# Side-chain edits in a minibinder against an Enterococcus Pleckstrin homology domain-containing protein

The target is a bacterial Pleckstrin homology domain-containing protein from Enterococcus.

Target sequence: MMNEDGFLQLYTELQKIFSEEDLQELLIYPDDQQRFLVFHQKGMYVLENTAKKPFRYYPTSLLKPCSVYSCAGNFQLVIETIGGHTFKLLFEEQSKAYQVMTALMEIMT

Starting binder sequence: NPREFLEELRRAFEEEGPEAAREVIVRVAKEYRHNGEAIKAFVRLAAAVDKGRKERYRRIVEELARVL

Here is the predicted structure of the unmutated complex.
Amino acid sequence: MMNEDGFLQLYTELQKIFSEEDLQELLIYPDDQQRFLVFHQKGMYVLENTAKKPFRYYPTSLLKPCSVYSCAGNFQLVIETIGGHTFKLLFEEQSKAYQVMTALMEIMT
Amino acid sequence: NPREFLEELRRAFEEEGPEAAREVIVRVAKEYRHNGEAIKAFVRLAAAVDKGRKERYRRIVEELARVL
Repeated sequence: MMNEDGFLQLYTELQKIFSEEDLQELLIYPDDQQRFLVFHQKGMYVLENTAKKPFRYYPTSLLKPCSVYSCAGNFQLVIETIGGHTFKLLFEEQSKAYQVMTALMEIMT
Repeated sequence: NPREFLEELRRAFEEEGPEAAREVIVRVAKEYRHNGEAIKAFVRLAAAVDKGRKERYRRIVEELARVL
């Protein structure tokens, strides 16, 4: 069962890292396990919905290029770290998956 | 449905105050947790409530209407 306070924890942790002005620059996506992936400049912050710890941080230099795959009528955008961790974003529309991929690749390069 | 949520958000801060607004934001965000653009807007709404920025809150609700 996912933590019903997931949004509150996301907001609480974002306030520790980002100013109010920075919040407009964030890209925020839930993955298929309801973790929040937060992109800002050259980094990705990961908050697990039920985690007791604050964000895990990956600079984009530790991320592989992301990929989009077709799977069972949905589209998966896969983000993989150099260390082998993966995060999957699910979209019902191909155009949305590629829009997000484009946005993420811009900040990763 | 989105229209009801948007009306709840508008009334909460203006008519009921910051505590009510936070409660509505948290509840509605759960319904849209798979919509990253909406979640970003909800984060910004919560920040506006905490800083007492009523005009910014209203503008963000209007932006949210285009995302839902």

Every structure and binding outcome described here is computed, and none has been measured.

## R33G and F42Y

If the binder undergoes R33G and F42Y, its complex with the target is predicted to form far less readily. In the starting design, which serves as the reference, loop residue R33 only grazes the target's P30, Q34 and F36, while F42 in helix 3 rests against the target's F7. The variant cannot be placed reliably on the target. Either a more flexible loop or a hydroxyl in a nonpolar contact could be responsible, and the edits are discarded.

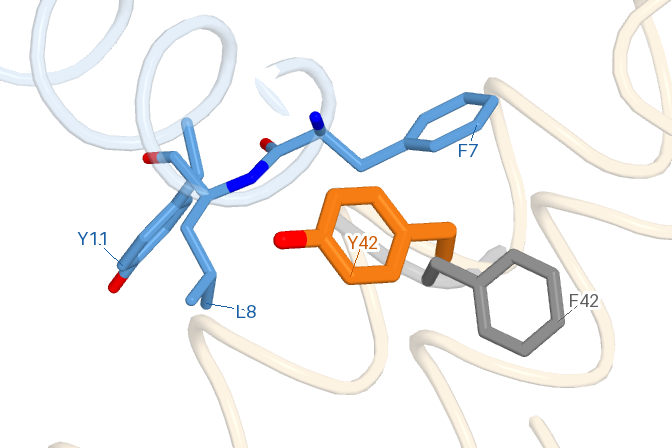
Binder edit F42Y near target F7, L8 and Y11, with the old side chain gray, the new one orange and target residues blue. Each close-up shows one of several predicted models, with close polar atoms joined by dashes; the text follows the consensus of the predictions, so the two can differ.

## I25Y

Modeling suggests that, upon I25Y, the binder loses much of its affinity. Both side chains at this helix 2 position contact the target's F7. Elsewhere, binder K40 loses its packing against target Q24, and binder K51 meets target E20. These changes do little to explain the loss, though tyrosine may be too bulky beside F7. I25 stays.

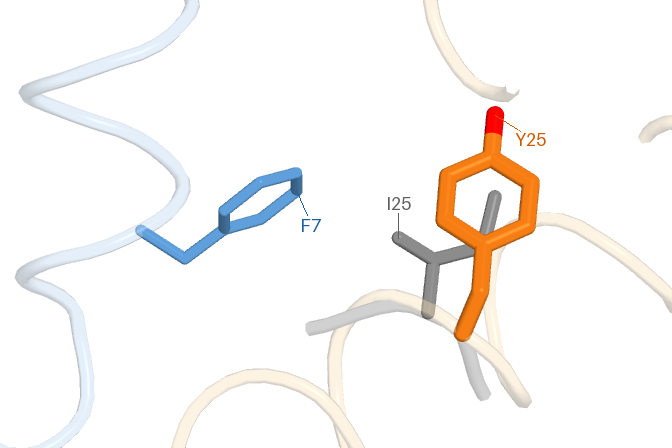
Binder edit I25Y beside target F7.

## I25L and K40R

Taken together, I25L and K40R appear roughly binding-neutral in the prediction. Leucine makes only faint contact with the target's F7. In helix 3, arginine preserves the lysine's hydrogen bonds to the backbone of target Q24 and L26, but not its packing against Q24 and I28. Binder V43 trades target L23 for I28, and binder R44 gains a hydrogen bond to Q24. Gains and losses may cancel, and the reference is unchanged.

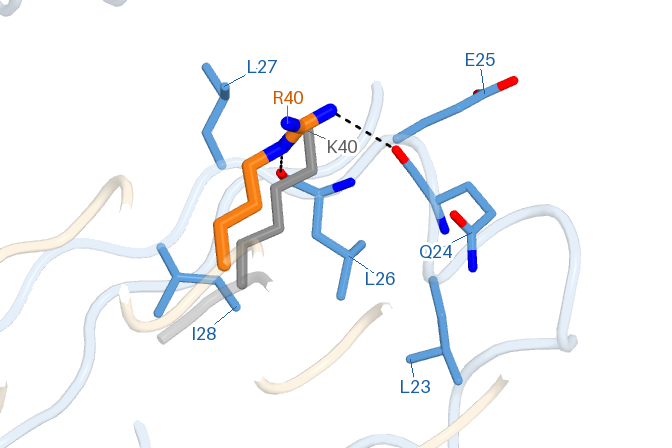
Binder edit K40R beside target residues L23 through I28.

## D50N

The D50N form of the binder is predicted to grip the target far less tightly. D50, in helix 3, both hydrogen-bonds to and lies against the target's Y11. Asparagine retains the bond but loses the packing, and the backbone of binder A47 no longer bonds to Y11. A neutral amide may be a poorer partner for the tyrosine hydroxyl than a carboxylate, so that the bond persists but is worth less. D50 is retained.

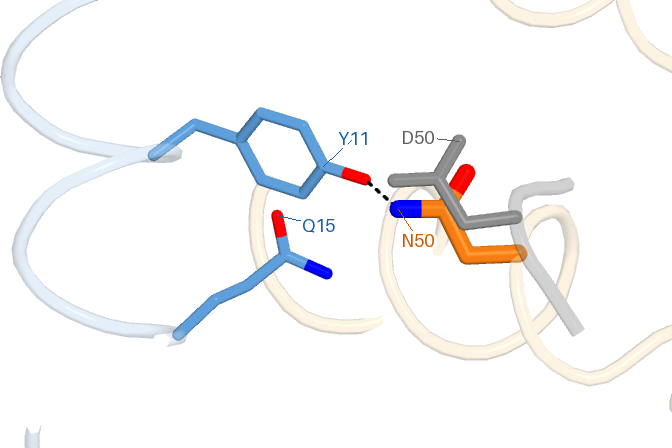
Binder edit D50N with target Y11 and Q15.

## A47I

A47I is likely, by prediction, to be strongly detrimental to binding. The helix 3 alanine sits against the target's Y11 and bonds to it through its backbone, whereas isoleucine contacts target Q15 instead. The backbone bond from binder A46 to Y11 also disappears, as does the contact of binder V43 with target L23, while binder V26 and K30 meet the target's N-terminus. Branching so close to the backbone may crowd Y11. The edit is dropped.

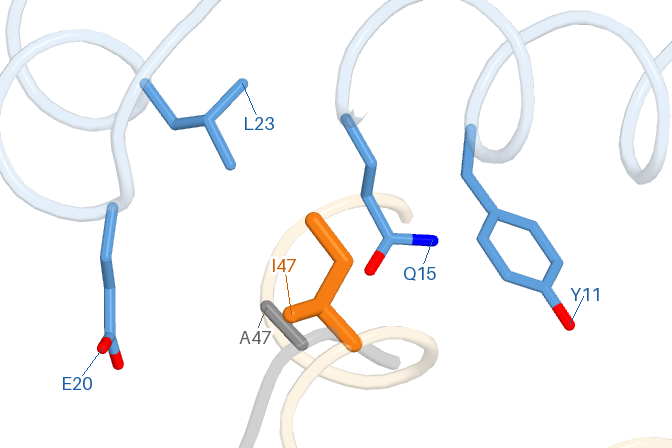
Binder edit A47I among target Y11, Q15, E20 and L23.

## F42Y

Predicted affinity following F42Y alone decreases sharply. The phenylalanine's contact with the target's F7 gives way to a complex with no dependable arrangement. The added hydroxyl is thus enough to produce a loss like that of the first trial, without R33G. It may lack room or a polar partner, either at the interface or within the binder's fold. F42 stays.

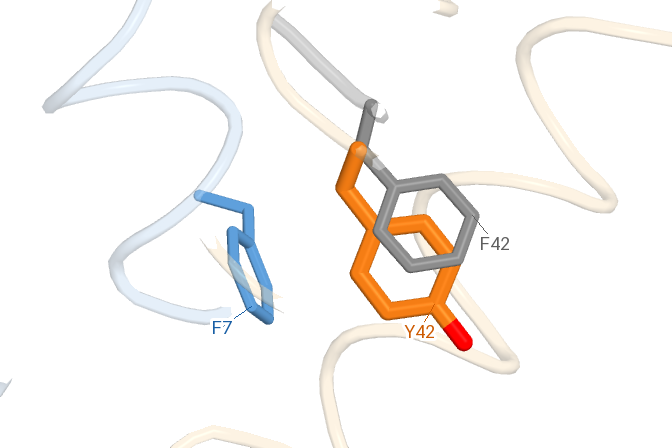
Binder edit F42Y beside target F7.

## D50E

If the binder undergoes D50E, the complex is expected to form much less readily. Glutamate still touches the target's Y11 but no longer hydrogen-bonds to it. The binder shifts, its I39 moving from target F36 to I28 and its K40 releasing the backbone of target L26. Since glutamate preserves the charge and asparagine the length, the position seems to need both together. The edit is not kept.

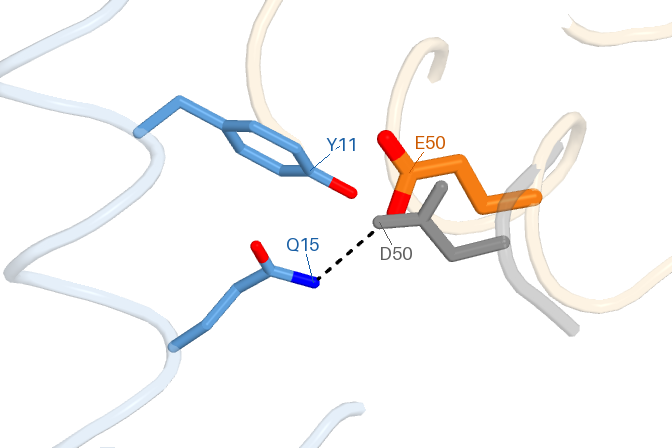
Binder edit D50E with target Y11 and Q15.

## F42K

Modeling suggests that F42K costs the binder a large part of its affinity. The ring that lay against the target's F7 becomes a flexible, charged chain, and the binder's position on the target becomes uncertain. As with tyrosine, a polar group in nonpolar surroundings is a plausible cause. The reference stands.

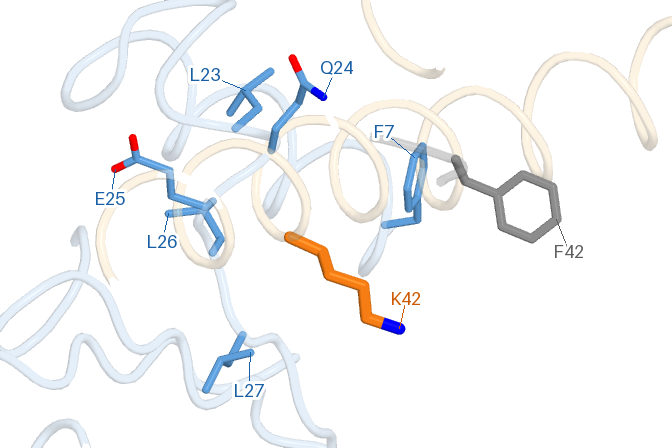
Binder edit F42K, laid onto the earlier design's pose, with target F7 and L23 through L27.

## R44A and R53K

As a pair, R44A and R53K appear to disfavor predicted binding strongly. In the reference, R44 of helix 3 lies along the target's L23 and Q24, and loop residue R53 forms a salt bridge with target E20. No trustworthy complex emerges for the variant. Alanine removes most of a contact surface, and lysine offers fewer hydrogen-bonding geometries than arginine, but their effects cannot be separated. Both arginines remain.

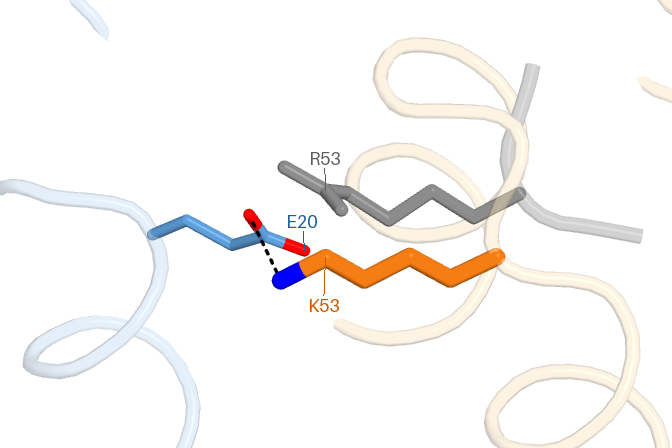
Binder edit R53K near target E20.

## E23R and A47L

The form carrying E23R and A47L is predicted to grip the target about as tightly as the reference. Binder position 23, in helix 2, makes no lasting target contact with either side chain. L47 reaches the target's E20 and L23 and, unlike isoleucine, preserves the backbone bond to Y11, perhaps because it branches farther out. Binder K40 loses its hold on target Q24 and binder V43 leaves L23, possibly offsetting the gain. Neither edit is adopted in this trial.

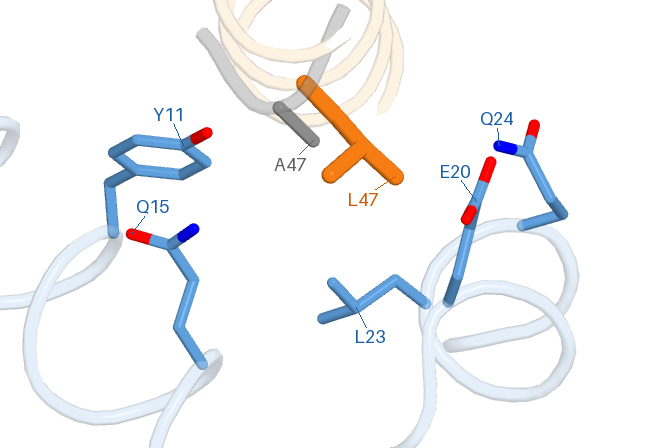
Binder edit A47L among target Y11, Q15, E20, L23 and Q24.

## A46L

Relative to the reference, A46L is predicted to be beneficial for binding. Leucine retains the alanine's contact and backbone hydrogen bond with the target's Y11 and extends from helix 3 to target F7. Binder I39 now meets F7 as well. The larger nonpolar side chain probably fills space that alanine leaves open beside the two aromatic rings. This variant becomes the reference.

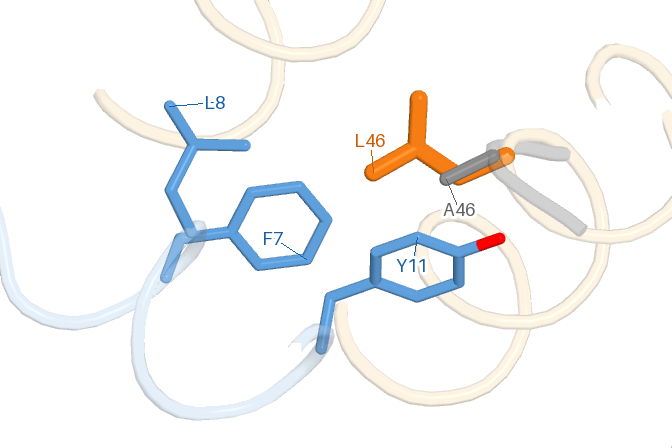
Binder edit A46L beside target F7, L8 and Y11.

## H34F and R44Q

Following H34F and R44Q, computed affinity decreases. Binder loop position 34 only brushes the target, at P30 with histidine and also at Q34 with phenylalanine. Q44 scarcely reaches the target's L23 and Q24, against which arginine lay. That lost packing is the more visible explanation, although neither edit is tested alone. Both are discarded.

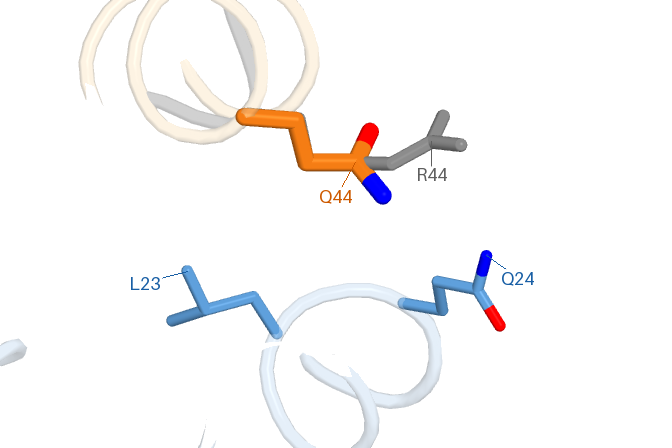
Binder edit R44Q with target L23 and Q24.

## A48G and R56W

If the binder undergoes A48G and R56W, the complex is predicted to form less readily. Glycine gives up the alanine's marginal contact with the target's E20 and may loosen helix 3. In helix 4, tryptophan forfeits the arginine's salt bridge to E20 and finds no steady partner. Binder R53 also stops packing against E20, and the backbone of binder A47 releases target Y11. Lost charge pairing and helix flexibility could each contribute, and the reference stands.

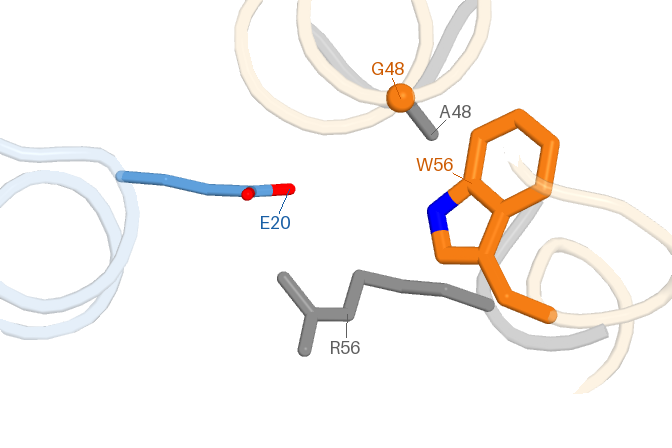
Binder edits R56W and A48G near target E20.

## E37D

Modeling suggests that the binder roughly retains its affinity upon E37D. The shorter aspartate, in helix 3, still forms the salt bridge with the target's K96, whose flexible side chain can presumably make up the distance. Acid length thus seems to matter less here than at binder position 50. With no gain, E37 stays.

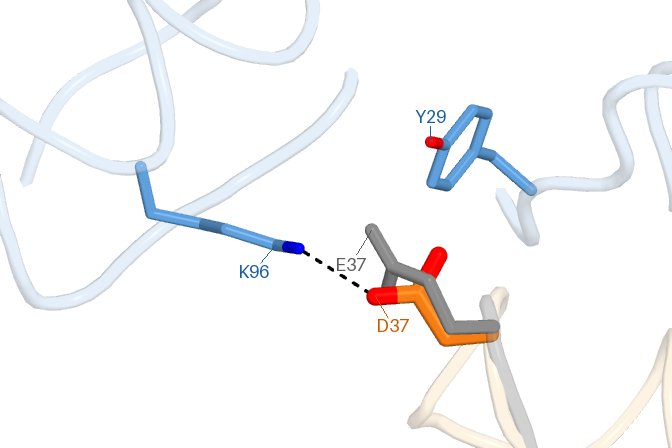
Binder edit E37D with target Y29 and K96.

## K40H and A47L

Together, K40H and A47L appear to favor binding in the prediction. Lysine bonds to the backbone of the target's Q24 and L26; histidine bonds to that of L23 and L26 and sets its ring against L26 and I28. L47 exchanges the alanine's backbone bond to target Y11 for packing against E20 and L23. Binder R44 and R56 gain contacts with target Q24, while binder V43 and R44 leave L23 and binder I39 leaves target F7.

A47L brought no clear gain alongside E23R, but that trial lacked L46, so histidine cannot take sole credit. The ring and the leucine may fit this stretch of the target better in combination. Both enter the reference.

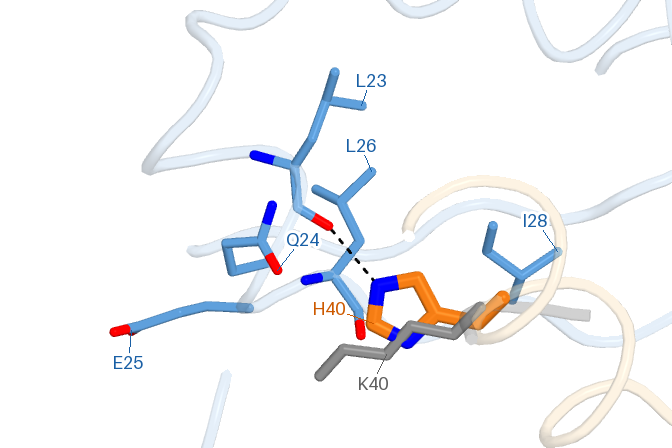
Binder edit K40H beside target L23, Q24, E25, L26 and I28.

## H34Y

The H34Y form is expected to grip the target about as tightly as the reference. Where histidine skims the target's P30, tyrosine leans on target Q34 and hydrogen-bonds to it. At the exposed rim of an interface, such a bond may do little more than replace one to water. H34 is retained.

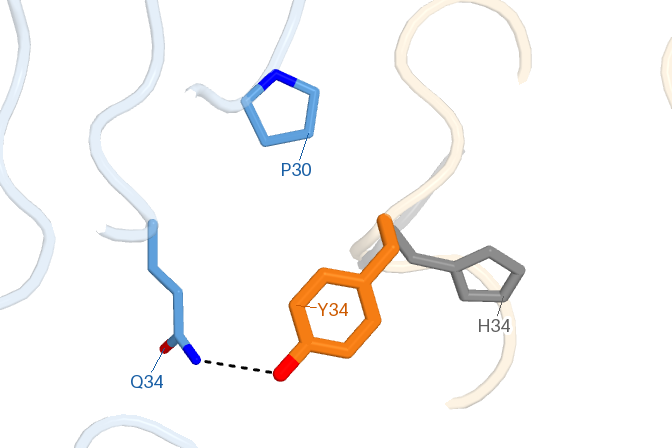
Binder edit H34Y near target P30 and Q34.

## D50N and I60Y

D50N with I60Y is likely, according to the prediction, to be detrimental to binding. N50 again retains the hydrogen bond to the target's Y11, and Y60 in helix 4 bonds to target Q24, which isoleucine hardly reaches. Binder I39 and L46 gain contact with target F7, but binder L47 leaves target L23 and binder R56 leaves Q24. The loss agrees with the earlier D50N result, although the share of I60Y is unknown. Neither edit is kept.

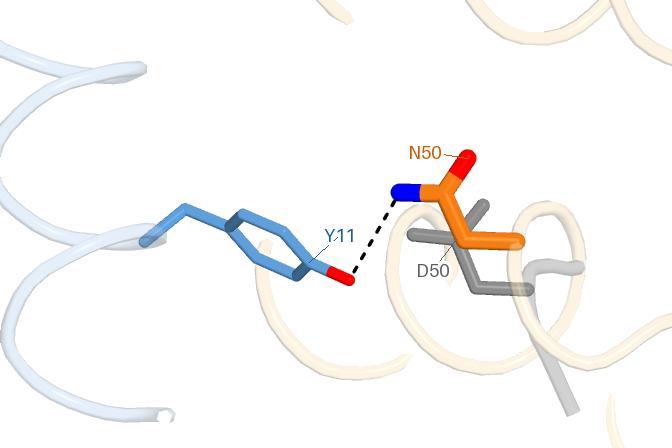
Binder edit D50N beside target Y11.

## F42L

Predicted affinity following F42L is roughly maintained. Leucine takes over the contact with the target's F7, joined by binder I39, while binder L47 and R56 lose their contacts with target L23 and Q24, respectively. Alongside the tyrosine and lysine variants, made on the starting design, this suggests that the position needs nonpolar character more than an aromatic ring. The reference keeps F42.

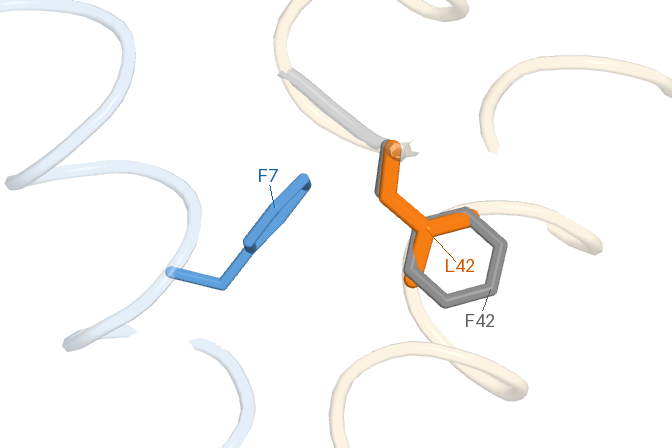
Binder edit F42L beside target F7.

## The final design and what the target favors

The best design overall carries K40H, A46L and A47L. It is predicted to bind far better than the starting design, with a confidently modeled interface.

Final binder sequence: NPREFLEELRRAFEEEGPEAAREVIVRVAKEYRHNGEAIHAFVRLLLAVDKGRKERYRRIVEELARVL

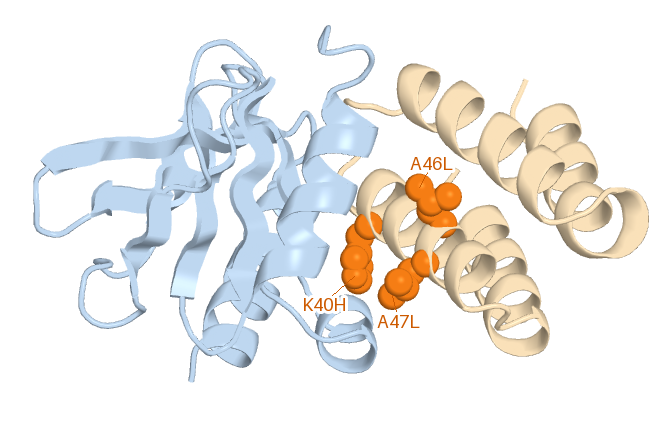
The final complex, with the target pale blue, the binder pale orange and the side chains that differ from the start as orange spheres.

The predictions favor a nonpolar cluster around the target's F7, supplied by binder I25, V26, A29, F42 and V43, with binder I39 against target F36. Binder position 42 accepts phenylalanine or leucine, and position 46 prefers leucine to alanine beside target Y11. Histidine at 40 with leucine at 47 suits the target's stretch from E20 to I28.

Among the binder's polar positions, the predictions favor aspartate at 50 for target Y11 and accept either acid at 37 for target K96. They also support keeping arginine at 44 for target Q24 and at 53 and 56 for the acidic E20 region, though these were only changed alongside other edits.

The predictions disfavor tyrosine at binder position 25, tyrosine or lysine at 42, isoleucine at 47, and asparagine or glutamate at 50. An added hydrogen bond at the rim, as from binder position 34, brings no clear predicted benefit.